Q: The target is a stage 0 sporulation protein A homolog from Eubacteriales: MMKKIKRIINIEDSMGKHWDINRALSWNGYPNAELASNAEQGLEMIENAIKEGNPYELLITDMYFSVHGAESEEAGLYVIEELKKRNIQMPIIVCSSLNYNIPEITGCVFYNKSKDLSWEFREVLNRLS

The starting minibinder is: NNNSSSLSSAEIAELRRILQILEAMMEFLLDILEEVESDDDDENAEERKRIKKALWAIMEYLMEIIAEVDKAINQ

Backbone model:
């Protein structure tokens, strides 16, 4: 039985990391996340989903991807601020090789290829209910 | 309409074998992508960009197929 969350977006420019996230989501009973590879694509997808009446119910974002065509180490912060400016409310999980403690997010999953990402996601995903 | 909706244990076992193959293909394509991305030679930058774009499209489609096979196993 799928979890109550029906639609997840992952803003991420690493296909390998996206695959690892999707396997962790599946192991925890969540659907695969849809992929956006930069800030503008991600924000456009989020807004379009709202307009269609089928909004994403979870954002999983990295901190390192492109904003306005340039790579940024704070790209996830930019997305979070844009969502706030646009008055878009949704749970946010940061999945990064650095730890973040930001009041706007549900939690942070530390990404390490050698760790079992499924358990790390379980801890943060349990905070959604 | 659902007169063949119930899968036999043999059919489920075949789908699981297919799923293993698809996941192995995914891992293989990721290895290729990593090789393409680790090369920063400017001379071939546009070719690497085209290859990366093609690999991304293939892997996105492959993940959709994997999700459908997994769904069929667990329905």

Where do they meet?

A: Two binder helices lie against a target helix bearing M15, G16, H18, W19, N22, R23, S26 and W27. Nearby on the target are L35 in a strand and loop residues including M2, D13, Y30, N32 and S37. All structures and binding changes here come from a computational model, not from measurement.

Q: The first round is N44R/M63Q. Binder N44 sits in a loop without steady contact, while M63, in the second helix, rests on target M15, H18 and W19. Would I regret ordering it?

A: No, predicted binding improves, and this becomes the working design. Q63 still meets target W19 and adds hydrogen bonds to N22 and, through the backbone, N32. R44 makes no lasting contact, so the amide is the likelier cause, though neither substitution is tried alone.

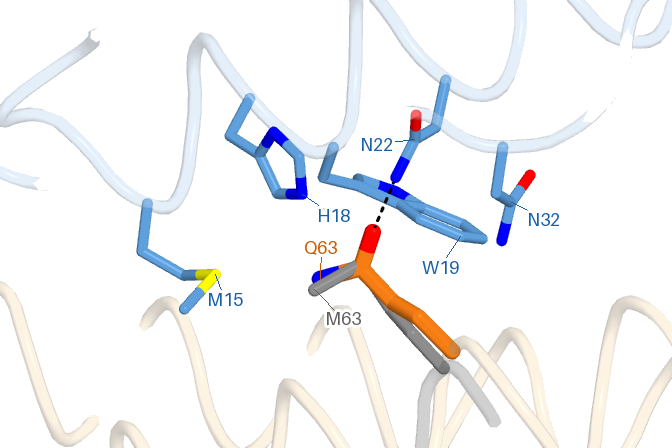
M63Q beside target M15, H18, W19, N22 and N32, with the old side chain gray, the new one orange and target residues blue. Throughout, dashed lines are the polar contacts of just the one model drawn; the discussion ignores those that don't recur across predictions.

Q: L33, in the binder's first helix, leans on target M15; E60, in the second, grazes M15 and L35. Would L33A/E60Y be a gain or a loss?

A: A large predicted loss. Y60 reaches target M15 and L35, but A33 loses its contact, and binder M26, W56 and Q63 each lose one too. Shortening the leucine may uncover target M15, or tyrosine may crowd its neighbors.

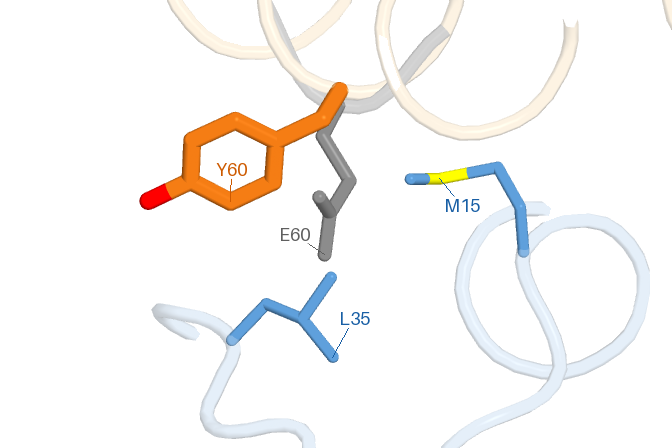
E60Y with target M15 and L35.

Q: Consider I66V, where the second-helix isoleucine lies against target W19. Does it raise, lower or preserve binding?

A: It lowers predicted binding sharply. Valine still touches target W19, while the salt bridge to target R23 passes from binder E27 to E23 and D70. The contacts hardly explain the size of the drop; perhaps one methyl group fewer loosens the fit against the ring.

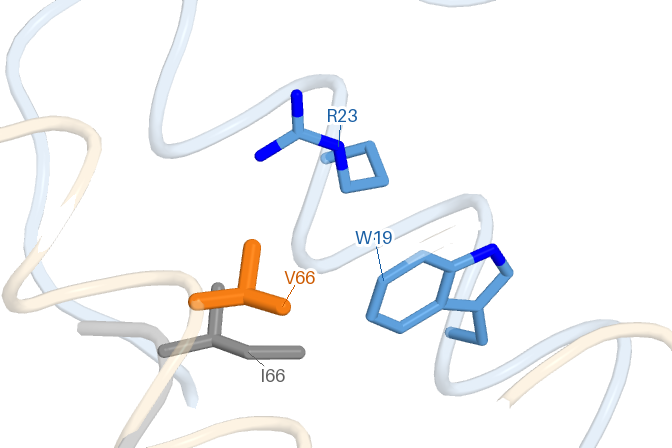
I66V with target W19 and R23.

Q: Binder W56 covers target D13, M15, L35 and S37, M59 touches M15, and Q63 bonds to N22 and N32. Does W56F/M59V/Q63F reduce affinity?

A: Yes, predicted affinity falls steeply, and no reliable complex emerges. Two side chains beside target M15 shrink and a hydrogen-bonding amide disappears, so the blame could lie anywhere among them.

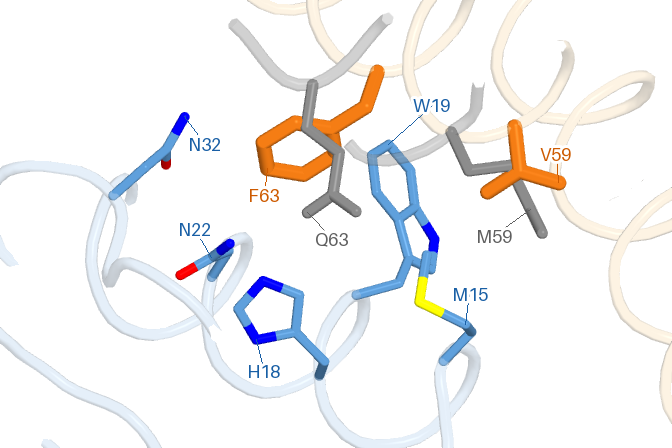
Q63F and M59V with target M15, H18, W19, N22 and N32.

Q: Binder A67, in the second helix, just brushes target N32. Might A67E be expected to bind more poorly?

A: Yes, much poorer binding is expected. Glutamate presses against target N32, and binder M26 loses touch with target M15. A bigger, charged side chain may be hard to accommodate here.

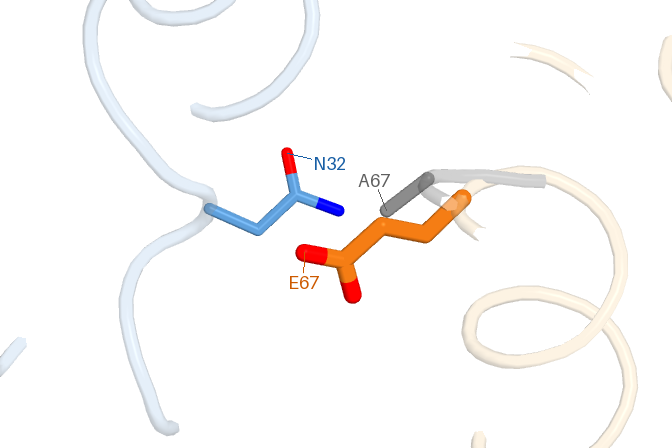
A67E with target N32.

Q: Would I regret ordering W56H, at the tryptophan spanning target D13, M15, L35 and S37?

A: Probably; predicted binding gets far worse. Of those four, histidine keeps only M15. Its smaller, more polar ring seems unable to cover the patch.

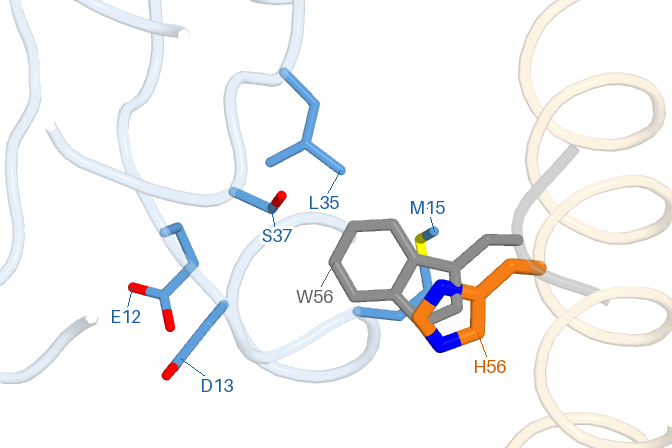
W56H with target D13, M15, L35 and S37.

Q: Would L33V/Q63A be a gain or a loss? Binder L33 meets target M15, and Q63 meets W19, N22 and N32.

A: A heavy loss in the model, which cannot place the binder with confidence. Valine has less reach than leucine, and alanine has no side-chain hydrogen bonds to offer; either could matter.

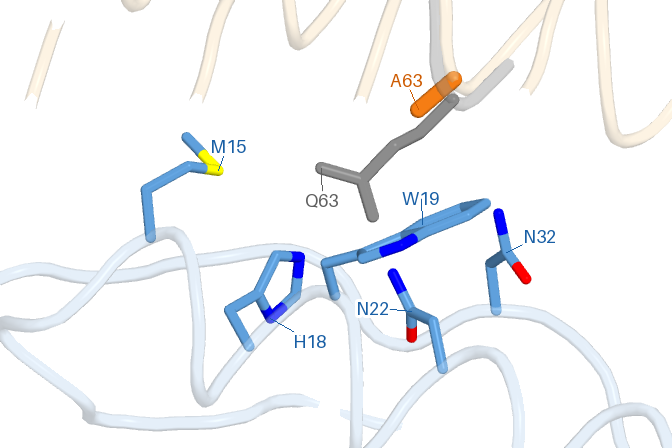
Q63A with target M15, H18, W19, N22 and N32.

Q: Consider D70I. This aspartate, late in the second helix, hydrogen-bonds to target S26. What happens to binding?

A: Predicted binding rises, and the working design takes on I70. It nestles against target S26 and W27, and binder L19 and I73 also reach W27. Binder E27 loses its bonds to target W19 and R23, while E23 pairs with R23. Nonpolar cover for target W27 appears to be worth more than the old hydrogen bond.

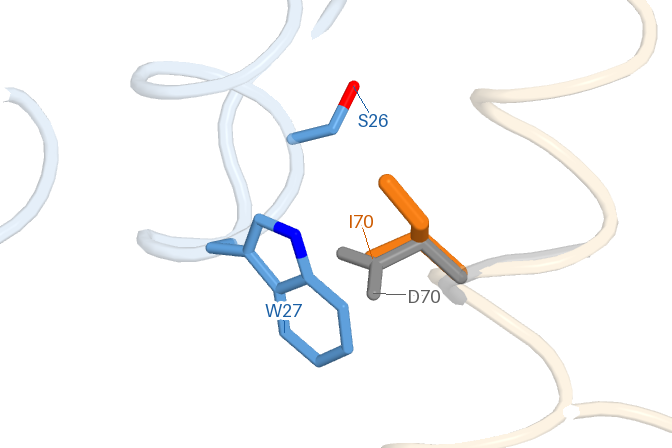
D70I with target S26 and W27.

Q: Binder R16 skims target W27, E23 touches W19 and pairs with R23, and I70 sits on S26 and W27. Does R16L/E23A/I70M reduce affinity?

A: Yes, modelled affinity drops greatly, with no dependable placement. Removing the salt bridge or swapping a branched side chain for a flexible one could contribute, but the three effects cannot be separated.

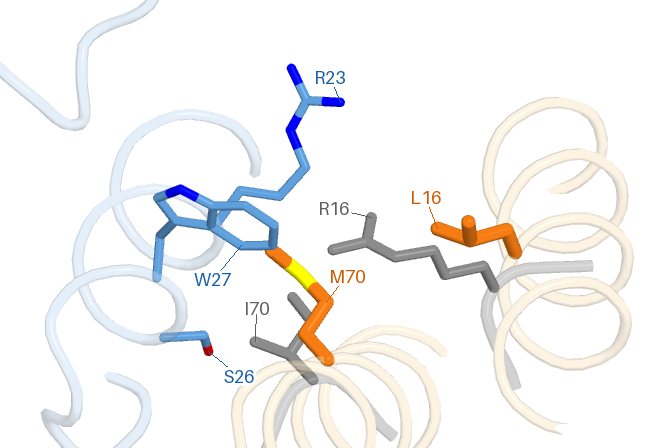
I70M and R16L with target R23, S26 and W27.

Q: Might Q63K/E64Q bind more poorly? Binder Q63 bonds to target N22 and N32, and neighboring E64 scarcely reaches N32.

A: Yes, far more poorly, by prediction. K63 hydrogen-bonds to target H18 rather than N22 and keeps the backbone bond to N32, while Q64 stays marginal. Binder E27 also ends up near the like-charged target D20. That repulsion, or lysine's charge beside W19, may be the cost.

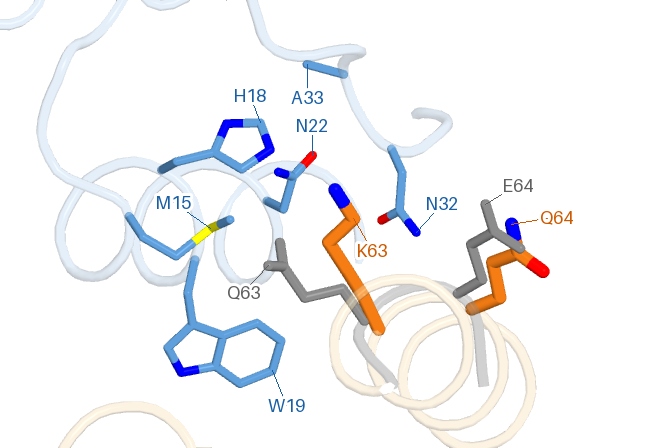
Q63K and E64Q with target H18, W19, N22 and N32.

Q: Binder E23 and M26 both touch target W19, E23 pairs with R23, and N74 lies on W27. Is E23M/M26R/N74F an order I'd regret?

A: Probably; computed binding is much worse, and the complex is uncertain. One plausible reason is that the binder loses an acid and gains an arginine near positively charged target R23.

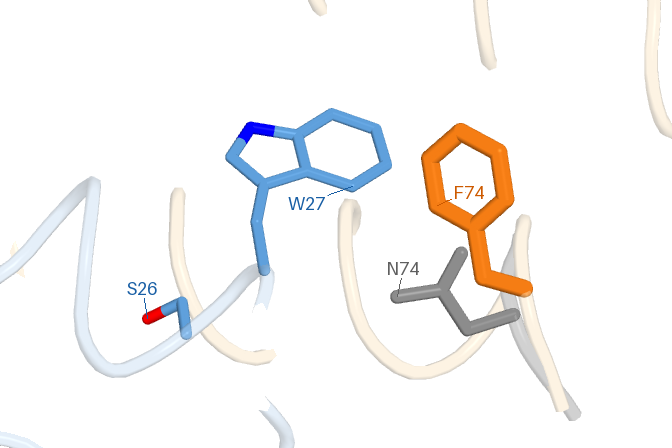
N74F with target S26 and W27.

Q: Would E23D/L30F/I70F be a gain or a loss? Binder E23 meets target W19 and R23, L30 lies over M15 and G16, and I70 over S26 and W27.

A: A large predicted loss, without a trustworthy arrangement. The phenylalanines may be too bulky, and aspartate has less reach than glutamate.

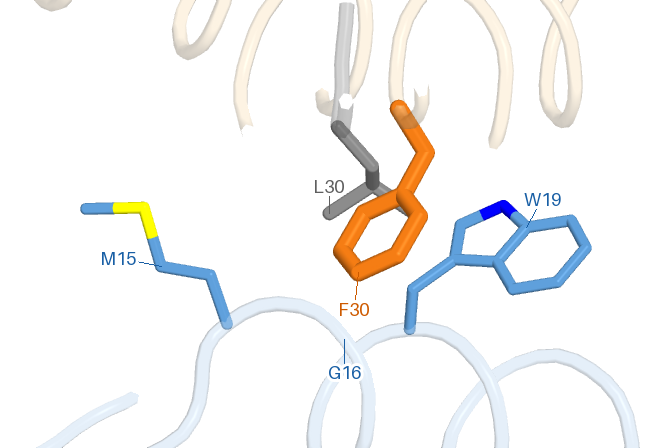
L30F with target M15, G16 and W19.

Q: Consider E27Q/L30A/I70F. Binder E27 now only grazes target W19, while L30 covers M15 and G16, and I70 covers S26 and W27. Which way does binding go?

A: Far down in the prediction, again with no convincing complex. Alanine could leave a gap over target G16, though I70F, shared with the previous round, is also suspect.

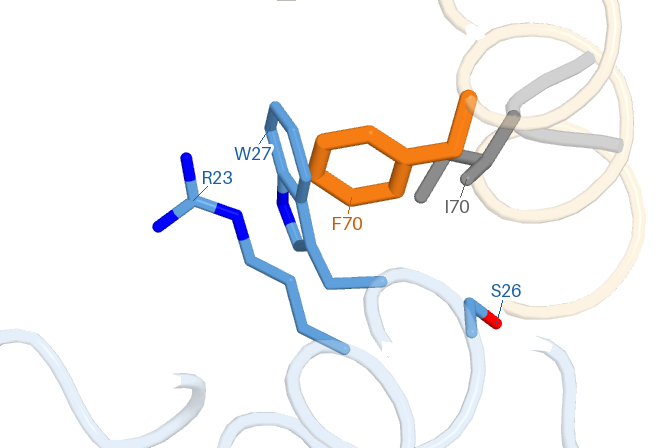
I70F with target R23, S26 and W27.

Q: In the binder's second helix, E60 touches target M15, K71 has no steady partner, and N74 touches W27. Does E60L/K71H/N74L reduce affinity?

A: No, predicted affinity increases, and all three join the working design. The leucines offer nonpolar surfaces to target M15 and W27. H71 contacts target M2 and S26 and hydrogen-bonds to the backbone of S26 and Y30, while binder E64 settles against target N32. Each could help, but none is isolated.

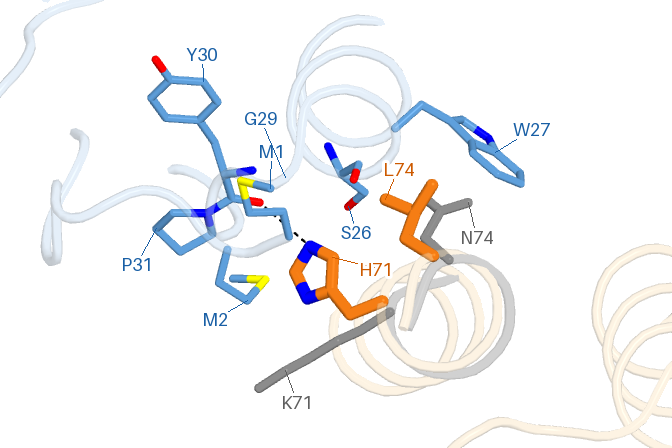
K71H and N74L with target M2, S26, W27 and Y30.

Q: Binder E27, in the first helix, now lacks any steady target contact. Might E27I bind more poorly?

A: No, binding should be similar in the model, so E27 stays. Isoleucine finds no partner either, which probably explains the indifference.

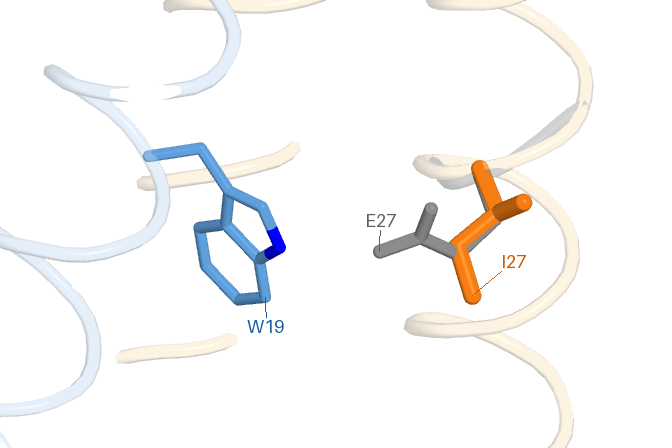
E27I with target W19.

Q: Would I regret W56Y/Q63M/L74Q? Binder W56 covers target M15, L35 and S37, Q63 bonds to N22 and N32, and L74 rests on W27.

A: Not really; predicted binding is about the same, and the working design stands. Y56 retains target M15 and L35. M63 gives up the N22 hydrogen bond but lies against M15, H18, W19 and N22, keeping the backbone bond to N32. Q74 touches target W27 and bonds to its backbone. Gains and losses may cancel.

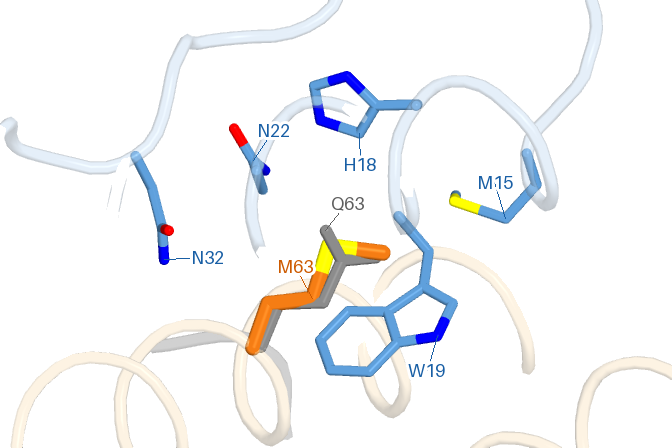
Q63M with target M15, H18, W19, N22 and N32.

Q: Would M59R/I70S be a gain or a loss? Binder M59 touches target M15, and I70 touches S26 and W27.

A: A severe predicted loss, leaving the binder's position unresolved. Both substitutions put polar groups where nonpolar ones met the target, a likely reason.

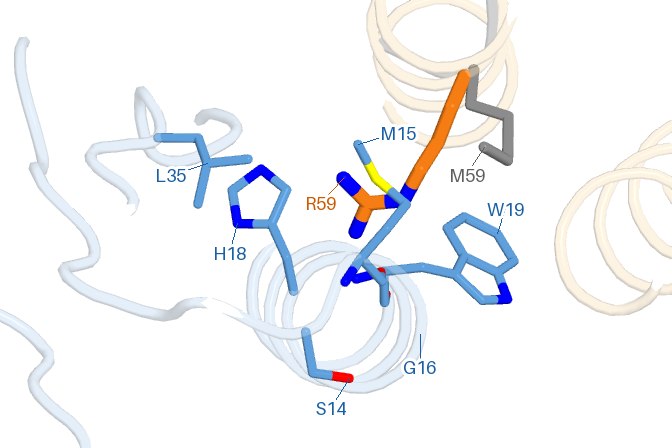
M59R with target M15, H18, W19 and L35.

Q: Consider E64K, where the binder's glutamate now hydrogen-bonds to target N32. Does it raise, lower or preserve binding?

A: It roughly preserves predicted binding and is not carried forward. Lysine only brushes target N32, suggesting that this hydrogen bond contributes little.

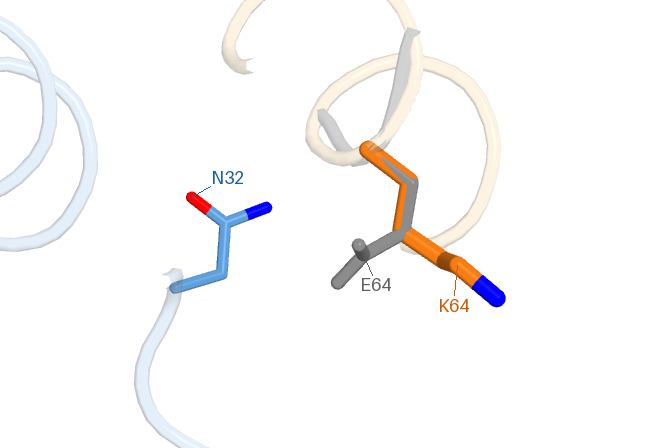
E64K with target N32.

Q: Which design comes out best?

A: The one carrying N44R/E60L/M63Q/D70I/K71H/N74L, predicted to bind far better than the start, with a confidently modelled interface: NNNSSSLSSAEIAELRRILQILEAMMEFLLDILEEVESDDDDERAEERKRIKKALWAIMLYLQEIIAEVIHAILQ

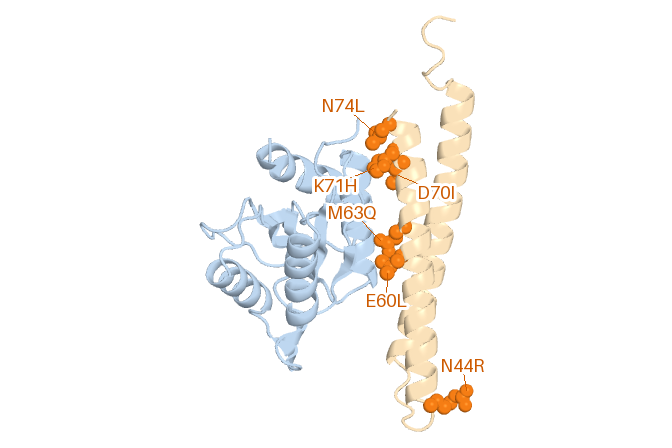
The whole final complex, target pale blue and binder pale orange, with side chains that differ from the start as orange spheres.

Q: What does this target want from a binder?

A: The predictions favor nonpolar cover for three target residues. Target M15 is surrounded by binder L30, L33, M59, L60 and a large aromatic at 56, tryptophan or possibly tyrosine. Target W19 meets binder M26, I66 and E23. Target W27 takes binder I70, supported by L19, I73 and L74.

Polar side chains suit places with a partner: binder Q63 by target N22 and N32, and H71 by the backbone of S26 and Y30. Methionine at 63 and glutamine at 74 are tolerated together with Y56, and binder positions 27 and 64 each accept a very different side chain.

The clearest things to avoid are histidine at binder position 56, valine at 66 and glutamate at 67. Combinations that alter binder E23, M26, L30, L33, M59 or I70 also fare badly in the predictions, though the individual culprits remain uncertain.